# Fitting a nanobody to a mixed aromatic and polar surface

The chemical problem at this site is that aromatic rings lie among amides and carboxylates. A binder has to cover the rings while supplying hydrogen-bond partners for any polar groups it shields from water. The target is a bacterial DUF5615 domain-containing protein, possibly one domain of it, and the binder is a 114-residue nanobody. All structures and binding effects here are model predictions, so experiments might show something different.

Target sequence: MKVYLDDDMDSNVLIGLLEKAGHKVVSPRAAGTRGQTDENHLRYAAEQGFVLLTANAVDFIELHQQWMSRRETHHGILIVYRENNPVQDMTLQEIAQAITRVERSGLGLENSYQNLNFWRGGGQA

Starting nanobody: QVQLQESGGGLVQAGGSLRLSCAASGSDISDLQVGWYRQAPGKQREFVAISFLSRTEYAGSVKGRFTISRDNAKNTVYLQMNSLEPEDTAVYYCNVLTPYGNYWGQGTQVTVSA

Structure prediction before any mutation:
């Protein structure tokens, strides 16, 4: 999967895990988009053919709704939900595994957002 | 396939309260993400609230006034709307997100008069 990281997901450990799993990964640092708006991040991902990974559910769900109403398109948004509880939150390894499970499921991500936590424990059959 | 039926909308004066309900069928929503969205005439559909496991999140314009809740035993989602303002006038939609996509109800009208 081609994955663009939002600023809140920009971790060298996560990038390494995703690349080891066979994904192509672009960070805001590598793209020159660090510190830009959420819309600029989504636009970069959409123009470059990447799925966007974020932990900022509210802002990206709102942005997605705005884009659909304006007939703008993207290749998908994967959202990591955190409960501010390290025992309950996905680790970086679990995030990378969940992304691989989404890819293997054949789920179409075009013009949609998805809760990545659904794939933490093996995903839906 | 999830089917959603909203109810509880209506006409209310500013400062009043309403409770919206959304009955889900076709799938158990306990481990799913549920939410409320709204669309005012001539405006884009906007996020209102979501619930996933123990987490709730709200749009800034409704935070402190609206409360999302659910009764998983009844497979039902609620939106308690307090201190209603004319700007809250919209069609309110229930949403359930599954691994395979989003499911929407047909909407319920909420009208807040001055």
């Amino acid at each position: 999967m081609k994955v663009y990281l939002d600023d809140d997901m920009d971790s060298n450990v996560l990038i390494g895990l995703l690349e080891k799993a066979g994904h192509k990964v672009v960070s805001p640092r590598a793209a020159g988009t660090r510190g830009q708006t959420d819309e600029n991040h989504l636009r970069y991902a959409a123009e470059q053919g990447f799925v966007l990974l974020t932990a900022n559910a509210v802002d990206f769900i709102e942005l997605h709704q705005q884009w659909m109403s304006r007939r703008e398109t993207h290749h998908g948004i994967l959202i990591v939900y955190r409960e501010n509880n390290p025992v309950q939150d996905m680790t970086l390894q679990e995030i990378a595994q969940a992304i691989t499970r989404v890819e293997r499921s054949g789920l179409g991500l075009e013009n949609s957002y998805q809760n990545l936590n659904f794939w933490r424990g093996g995903g839906q059959a | 396939q999830v089917q959603l039926q909203e109810s509880g909308g209506g006409l209310v004066q500013a400062g009043g309260s309403l409770r919206l309900s959304c009955a889900a069928s076709g799938s158990d929503i306990s481990d799913l993400q549920v939410g409320w969205y709204r669309q005012a005439p001539g405006k884009q559909r906007e996020f209102v609230a979501i619930s996933f496991l123990s987490r709730t999140e709200y749009a800034g314009s409704v935070k402190g006034r609206f409360t999302i809740s659910r009764d998983n035993a009844k497979n039902t989602v609620y939106l308690q709307m307090n201190s209603l303002e004319p700007e809250d006038t919209a069609v309110y939609y229930c949403n359930v997100l599954t691994p395979y996509g989003n499911y929407w109800g047909q909407g319920t009208q909420v009208t807040v008069s001055a």

Numbering runs sequentially along each chain, without an antibody scheme. Initially, the nanobody's framework lies against the target helix bearing V58, I61 and Q65. CDR1 and CDR2 gather around target Y81 and N115, while CDR3 meets the strand from Y113 to N115 and the rings of F118 and W119. Every replacement is in the nanobody, and each design is built on and compared with the best design so far.

## The CDR3 and CDR2 loops

With P to A at position 99, predicted affinity falls sharply. This CDR3 proline rests against target F118, W119 and Q124, and its backbone hydrogen-bonds to Q114. The alanine design has no reliable pose, so its contacts cannot be read. Proline probably contributes both a nonpolar ring and a constrained backbone, and alanine offers less surface and more freedom.

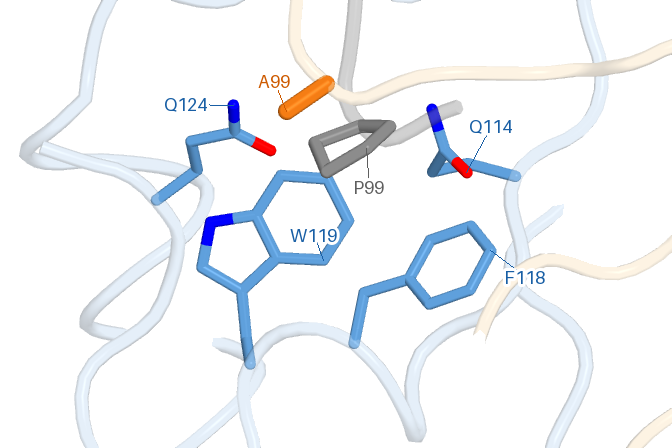
P to A at position 99, overlaid on the earlier pose near target Q114, F118, W119 and Q124, with the old side chain gray, the new one orange and target residues blue. The close-ups each come from a single predicted structure, whose polar contacts are dashed; some don't hold up in repeat predictions, and the text doesn't count them.

S to P at position 54, in CDR2, is predicted to be severely damaging. The serine hydrogen-bonds to target E83, whereas the proline design cannot be placed with confidence. Proline has neither a hydroxyl nor a backbone NH to offer a carboxylate, and it may also distort the loop.

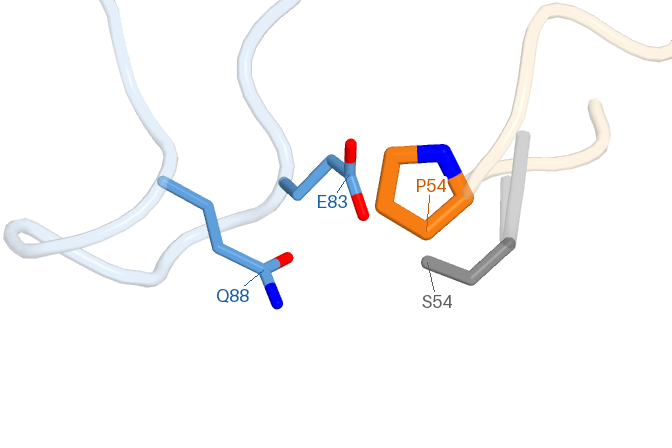
S to P at position 54, overlaid on the earlier pose beside target E83 and Q88.

Next comes G to Y at position 101, which is computed to be strongly unfavorable. Neither residue makes a steady target contact from this CDR3 position, but the backbone hydrogen bond from nanobody T98 to target Q114 disappears. The effect is presumably indirect, since glycine allows backbone angles that tyrosine adopts poorly.

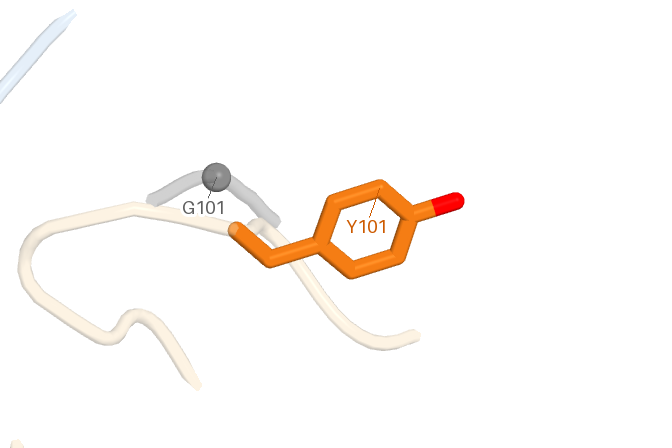
G to Y at position 101, with no target residue near enough to draw.

L to H at position 53 is predicted to improve binding, and this becomes the best design so far. Both side chains only graze target E83 from CDR2, so the contacts do not explain the gain. A polar imidazole may simply be a better neighbor for a carboxylate than leucine is.

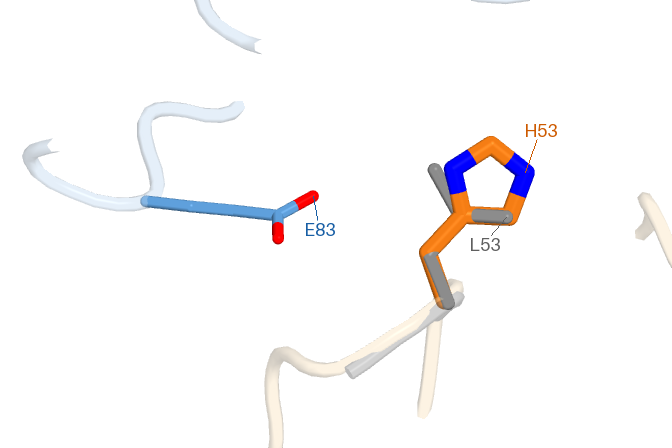
L to H at position 53, beside target E83.

## Around target Y81

On the H53 background, Q to E at position 33 makes predicted affinity fall steeply. The CDR1 glutamine lies against target Y81 and hydrogen-bonds to both Y81 and N115. No dependable pose emerges with glutamate. It has nearly the same shape, but it cannot donate a hydrogen bond and carries a charge that may be costly to bury.

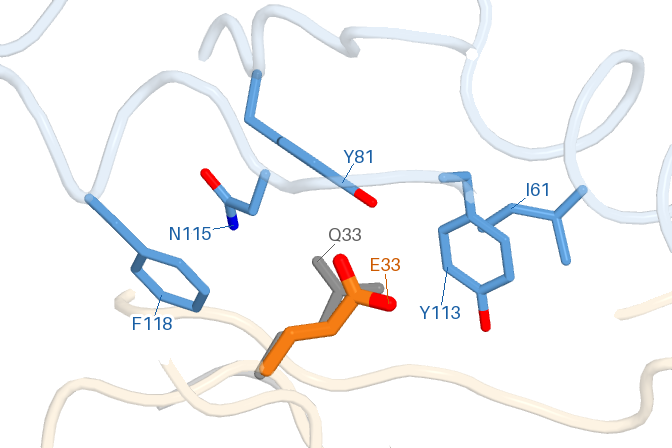
Q to E at position 33, overlaid on the earlier pose among target I61, Y81, Y113, N115 and F118.

The design with F to I at position 52 is far inferior by the score. This CDR2 phenylalanine fits against target Y81, N115, N117 and F118, and with isoleucine the binding arrangement becomes uncertain. Hydrophobicity alone seems insufficient, perhaps because a short, branched side chain cannot cover these rings and amides as a flat ring does.

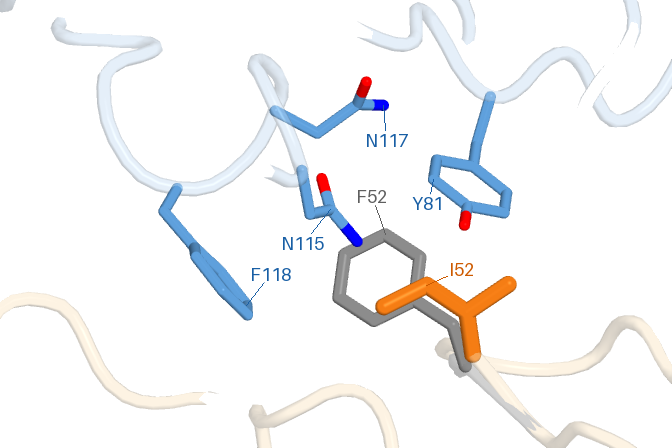
F to I at position 52, overlaid on the earlier pose with target Y81, N115, N117 and F118.

E to Y at position 57 is predicted to impair binding. The CDR2 glutamate sits against target V58, and tyrosine keeps that contact while also reaching Y81. The added aromatic contact looks attractive, so the loss has no evident structural explanation. The best design so far still carries only the H53 replacement.

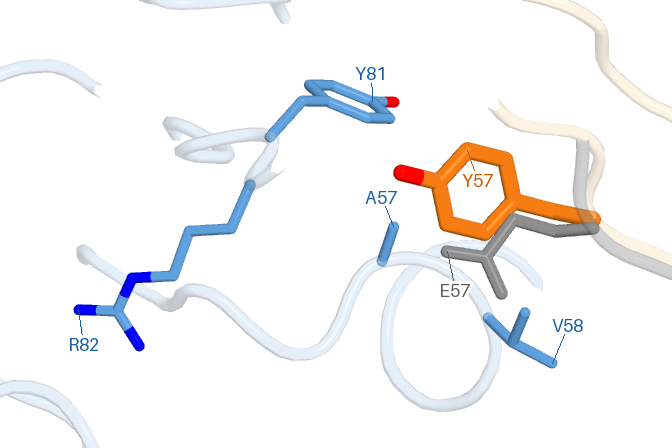
E to Y at position 57, near target A57, V58, Y81 and R82.

## The strand edge and the CDR2 face

T to S at position 98 is predicted to be tolerated, with essentially no change, and is not carried forward. Both residues hydrogen-bond to target Q114 through the backbone. That interaction does not directly use the side chain, which may be why threonine's methyl group is dispensable.

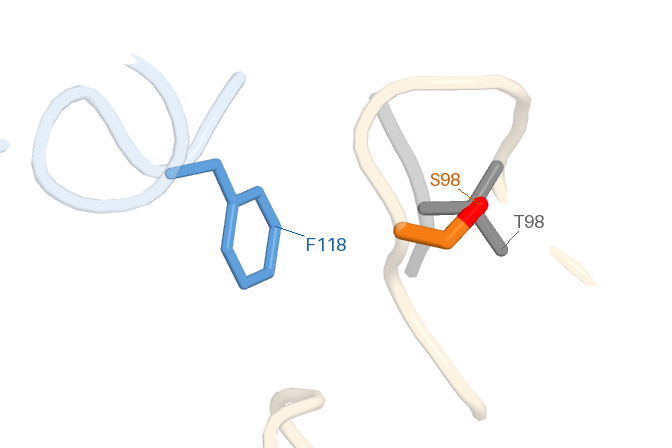
T to S at position 98, near target F118.

Predicted affinity rises with I to L at position 50. In the best design so far, this CDR2 isoleucine only brushes target A57, I61 and Y81, whereas leucine settles against Y81. The two are isomers, but leucine branches farther from the backbone, which plausibly puts its bulk nearer the ring. L50 is carried forward with H53.

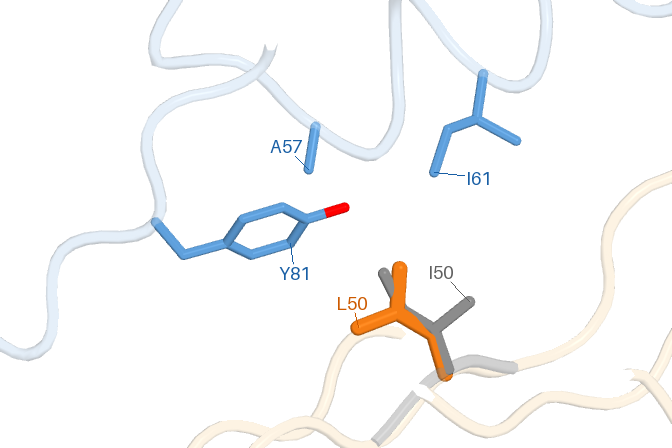
I to L at position 50, with target A57, I61 and Y81.

With L50 present, Q to E at position 33 is predicted to impair binding severely. This time the pose is readable, and glutamate keeps the glutamine's packing on target Y81 and its hydrogen bonds to Y81 and N115. Unchanged contacts cannot account for the loss, though the cost of removing water from a carboxylate might.

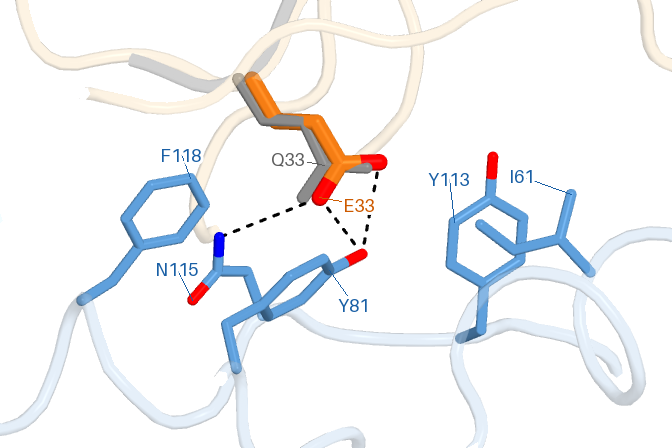
Q to E at position 33, among target I61, Y81, Y113, N115 and F118.

F to Q at position 52 is computed to be highly unfavorable. The phenylalanine's fit against target Y81, N115, N117 and F118 gives way to a design with no trustworthy pose. Glutamine could in principle pair with the asparagines, but like isoleucine it lacks a broad aromatic face, which seems the likeliest common cause.

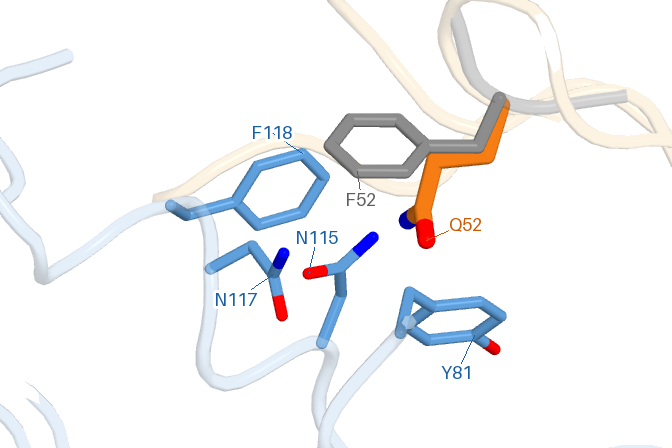
F to Q at position 52, overlaid on the earlier pose beside target Y81, N115, N117 and F118.

## Across the three CDRs

Combining S to N at position 54 with T to R at position 98 is predicted to be very damaging. The original residues hydrogen-bond to target E83 and, through the backbone, to Q114, but the new design has no convincing placement. Asparagine changes the donor's reach, and arginine brings length and charge next to the target strand. Either or both could be responsible.

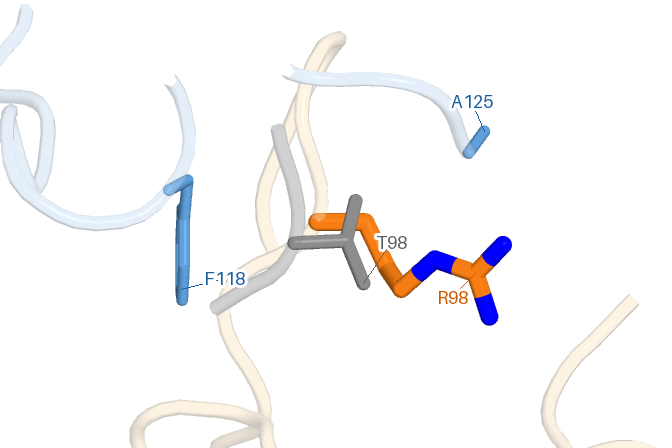
T to R at position 98, overlaid on the earlier pose near target F118 and A125.

For R to Q at position 55 together with T to F at position 98, predicted affinity falls a long way. The CDR2 arginine lies against target Y81 and hydrogen-bonds to the backbone of R82, while T98 makes its backbone bond to Q114. The new pose is too uncertain to interpret. Glutamine gives up reach and charge, and phenylalanine may crowd CDR3, but their effects cannot be separated.

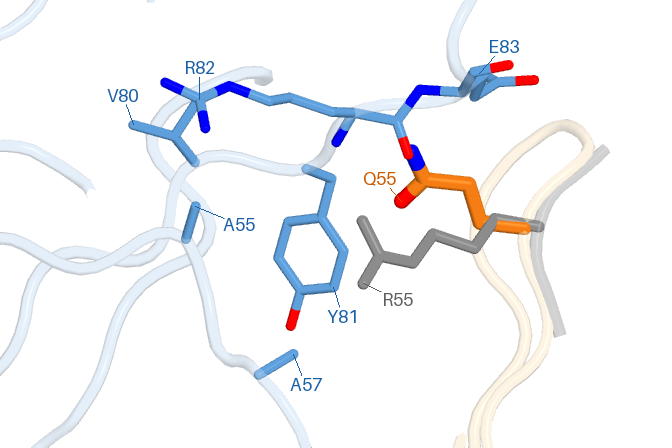
R to Q at position 55, overlaid on the earlier pose with target A55, A57, V80, Y81, R82 and E83.

The design pairing Q to E at position 33 with E to Y at position 57 is superior by the score and becomes the best design so far. E33 retains the contacts with target Y81 and N115 and adds a hydrogen bond to Y113. Y57 keeps the contact with target V58 and extends to Y81. Meanwhile, nanobody R55 stops packing against Y81, and T98 loses its backbone bond to Q114.

Each replacement is unfavorable alone in the earlier predictions, so neither can take the credit, although Y57 is never tried alone with L50. One possibility is that removing the acid at 57 makes a new acid at 33 easier to accommodate, since the pair leaves net charge unchanged. Another is that the tyrosine subtly adjusts the fit around target Y81.

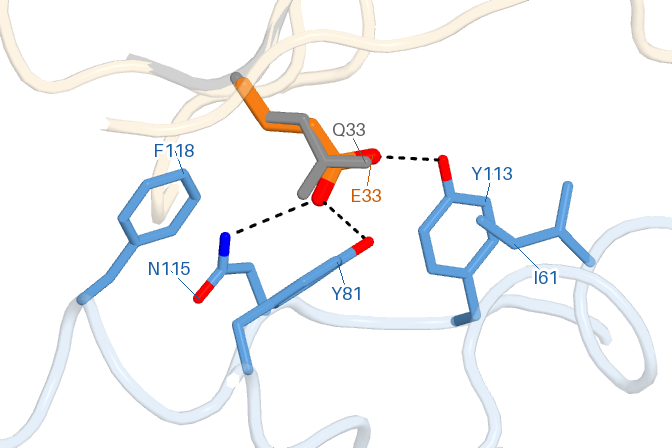
Q to E at position 33, shown with target I61, Y81, Y113, N115 and F118.

E to R at position 33 plus L to Y at position 97 is predicted to impair binding greatly. E33 hydrogen-bonds to target Y81, Y113 and N115, and L97 in CDR3 nestles against Y113 and F118. The model finds no secure pose for the pair. Both new residues are larger and arginine reverses the charge, so crowding or mismatched hydrogen bonding could be at fault.

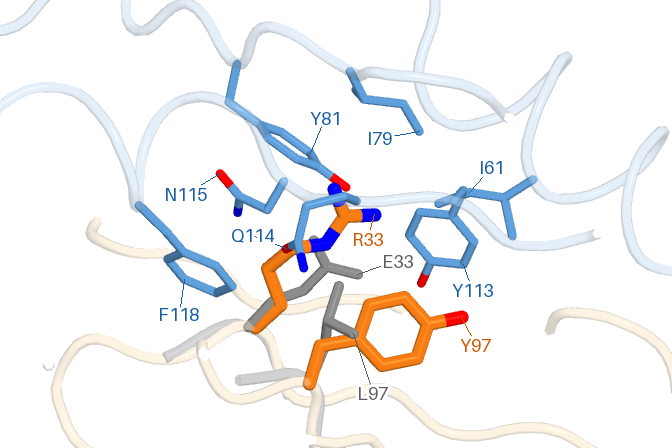
E to R at position 33 and L to Y at position 97, overlaid on the earlier pose with target I61, I79, Y81, Y113, Q114, N115 and F118.

F to D at position 52 with P to Y at position 99 is far inferior by the score. Beforehand, F52 covers target Y81, N115, N117 and F118, while P99 meets F118, W119 and A125 and bonds to Q114 through its backbone. Afterward, the pose is unresolved. Removing both rings from beside F118 fits the earlier single-replacement losses, though each one's share is unknown.

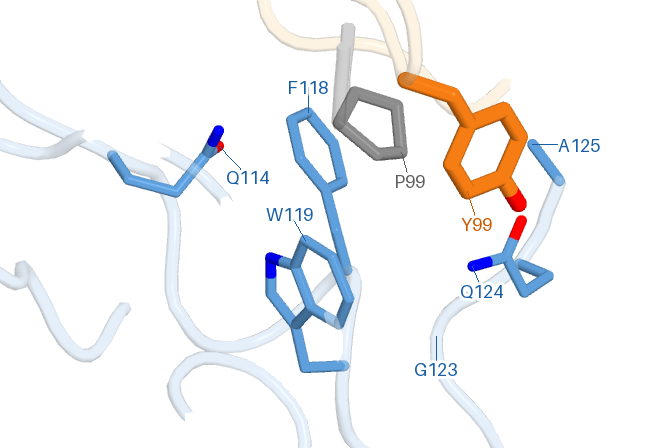
P to Y at position 99, overlaid on the earlier pose near target Q114, F118, W119, G123, Q124 and A125.

## Between target Y81 and Y113

E to D at position 33 is computed to be unfavorable. Aspartate still hydrogen-bonds to target Y81 and N115, but it loses the bond to Y113 and packs against N115 instead of Y81. Elsewhere, nanobody Y100 loses its contact with target W119, while L97 gains packing and T98 regains its backbone bond, both with Q114. With charge unchanged, the shorter reach is the likely problem.

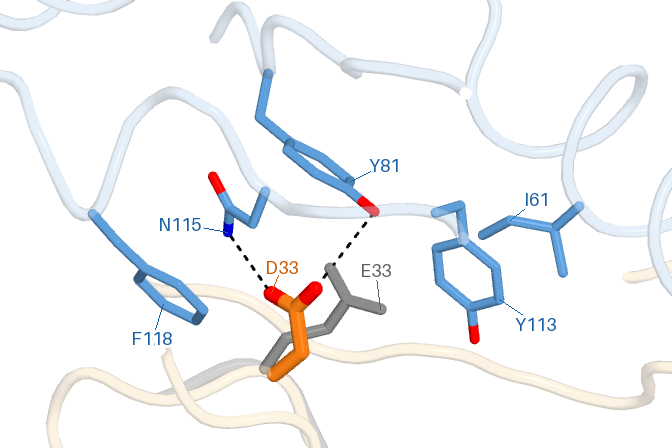
E to D at position 33, among target I61, Y81, Y113, N115 and F118.

Predicted affinity falls with L to I at position 50. Leucine rests on target Y81, whereas isoleucine contacts I61 instead, and the backbone bond from nanobody T98 to target Q114 returns. Leucine is thus preferred on both backgrounds tested, probably because it covers Y81 better.

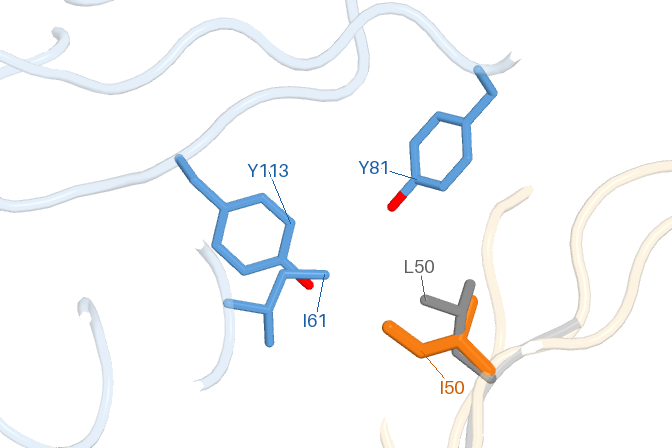
L to I at position 50, near target I61, Y81 and Y113.

## What this surface asks of a binder

The best design overall carries E33, L50, H53 and Y57. It is far superior to the start by the score, and its predicted interface is confident.

Final nanobody: QVQLQESGGGLVQAGGSLRLSCAASGSDISDLEVGWYRQAPGKQREFVALSFHSRTYYAGSVKGRFTISRDNAKNTVYLQMNSLEPEDTAVYYCNVLTPYGNYWGQGTQVTVSA

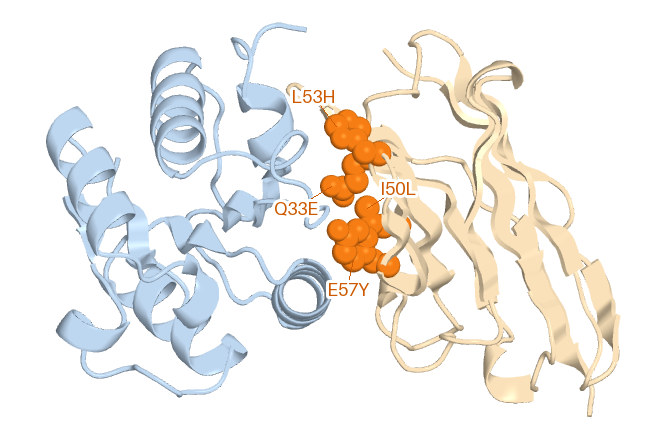
The whole final complex, with the target pale blue, the nanobody pale orange and side chains that differ from the start as orange spheres.

The predictions favor surrounding target Y81 with well-shaped side chains: leucine at nanobody position 50, phenylalanine at 52 and, as a pair, glutamate at 33 and tyrosine at 57. In that setting, glutamate reaches target Y81, Y113 and N115. Beside target E83, they favor the polar H53 and S54, both of which hydrogen-bond to it in the final model.

In CDR3, they favor proline at 99 against target F118 and W119, glycine at 101, and threonine or serine at 98. Nanobody L32 and L97 also cover F118, and framework Y37, Q44, R45 and F47 hold the target helix, but none of these is tested individually.

The predictions argue against losing the ring at 52, placing proline at 54, introducing E33 or Y57 alone, or shortening E33 to aspartate. Bulky residues at 97 and 98 are suspect, though they appear only in combinations. Contacts are worth judging in context, since the best design lacks the T98 backbone bond that some inferior designs regain.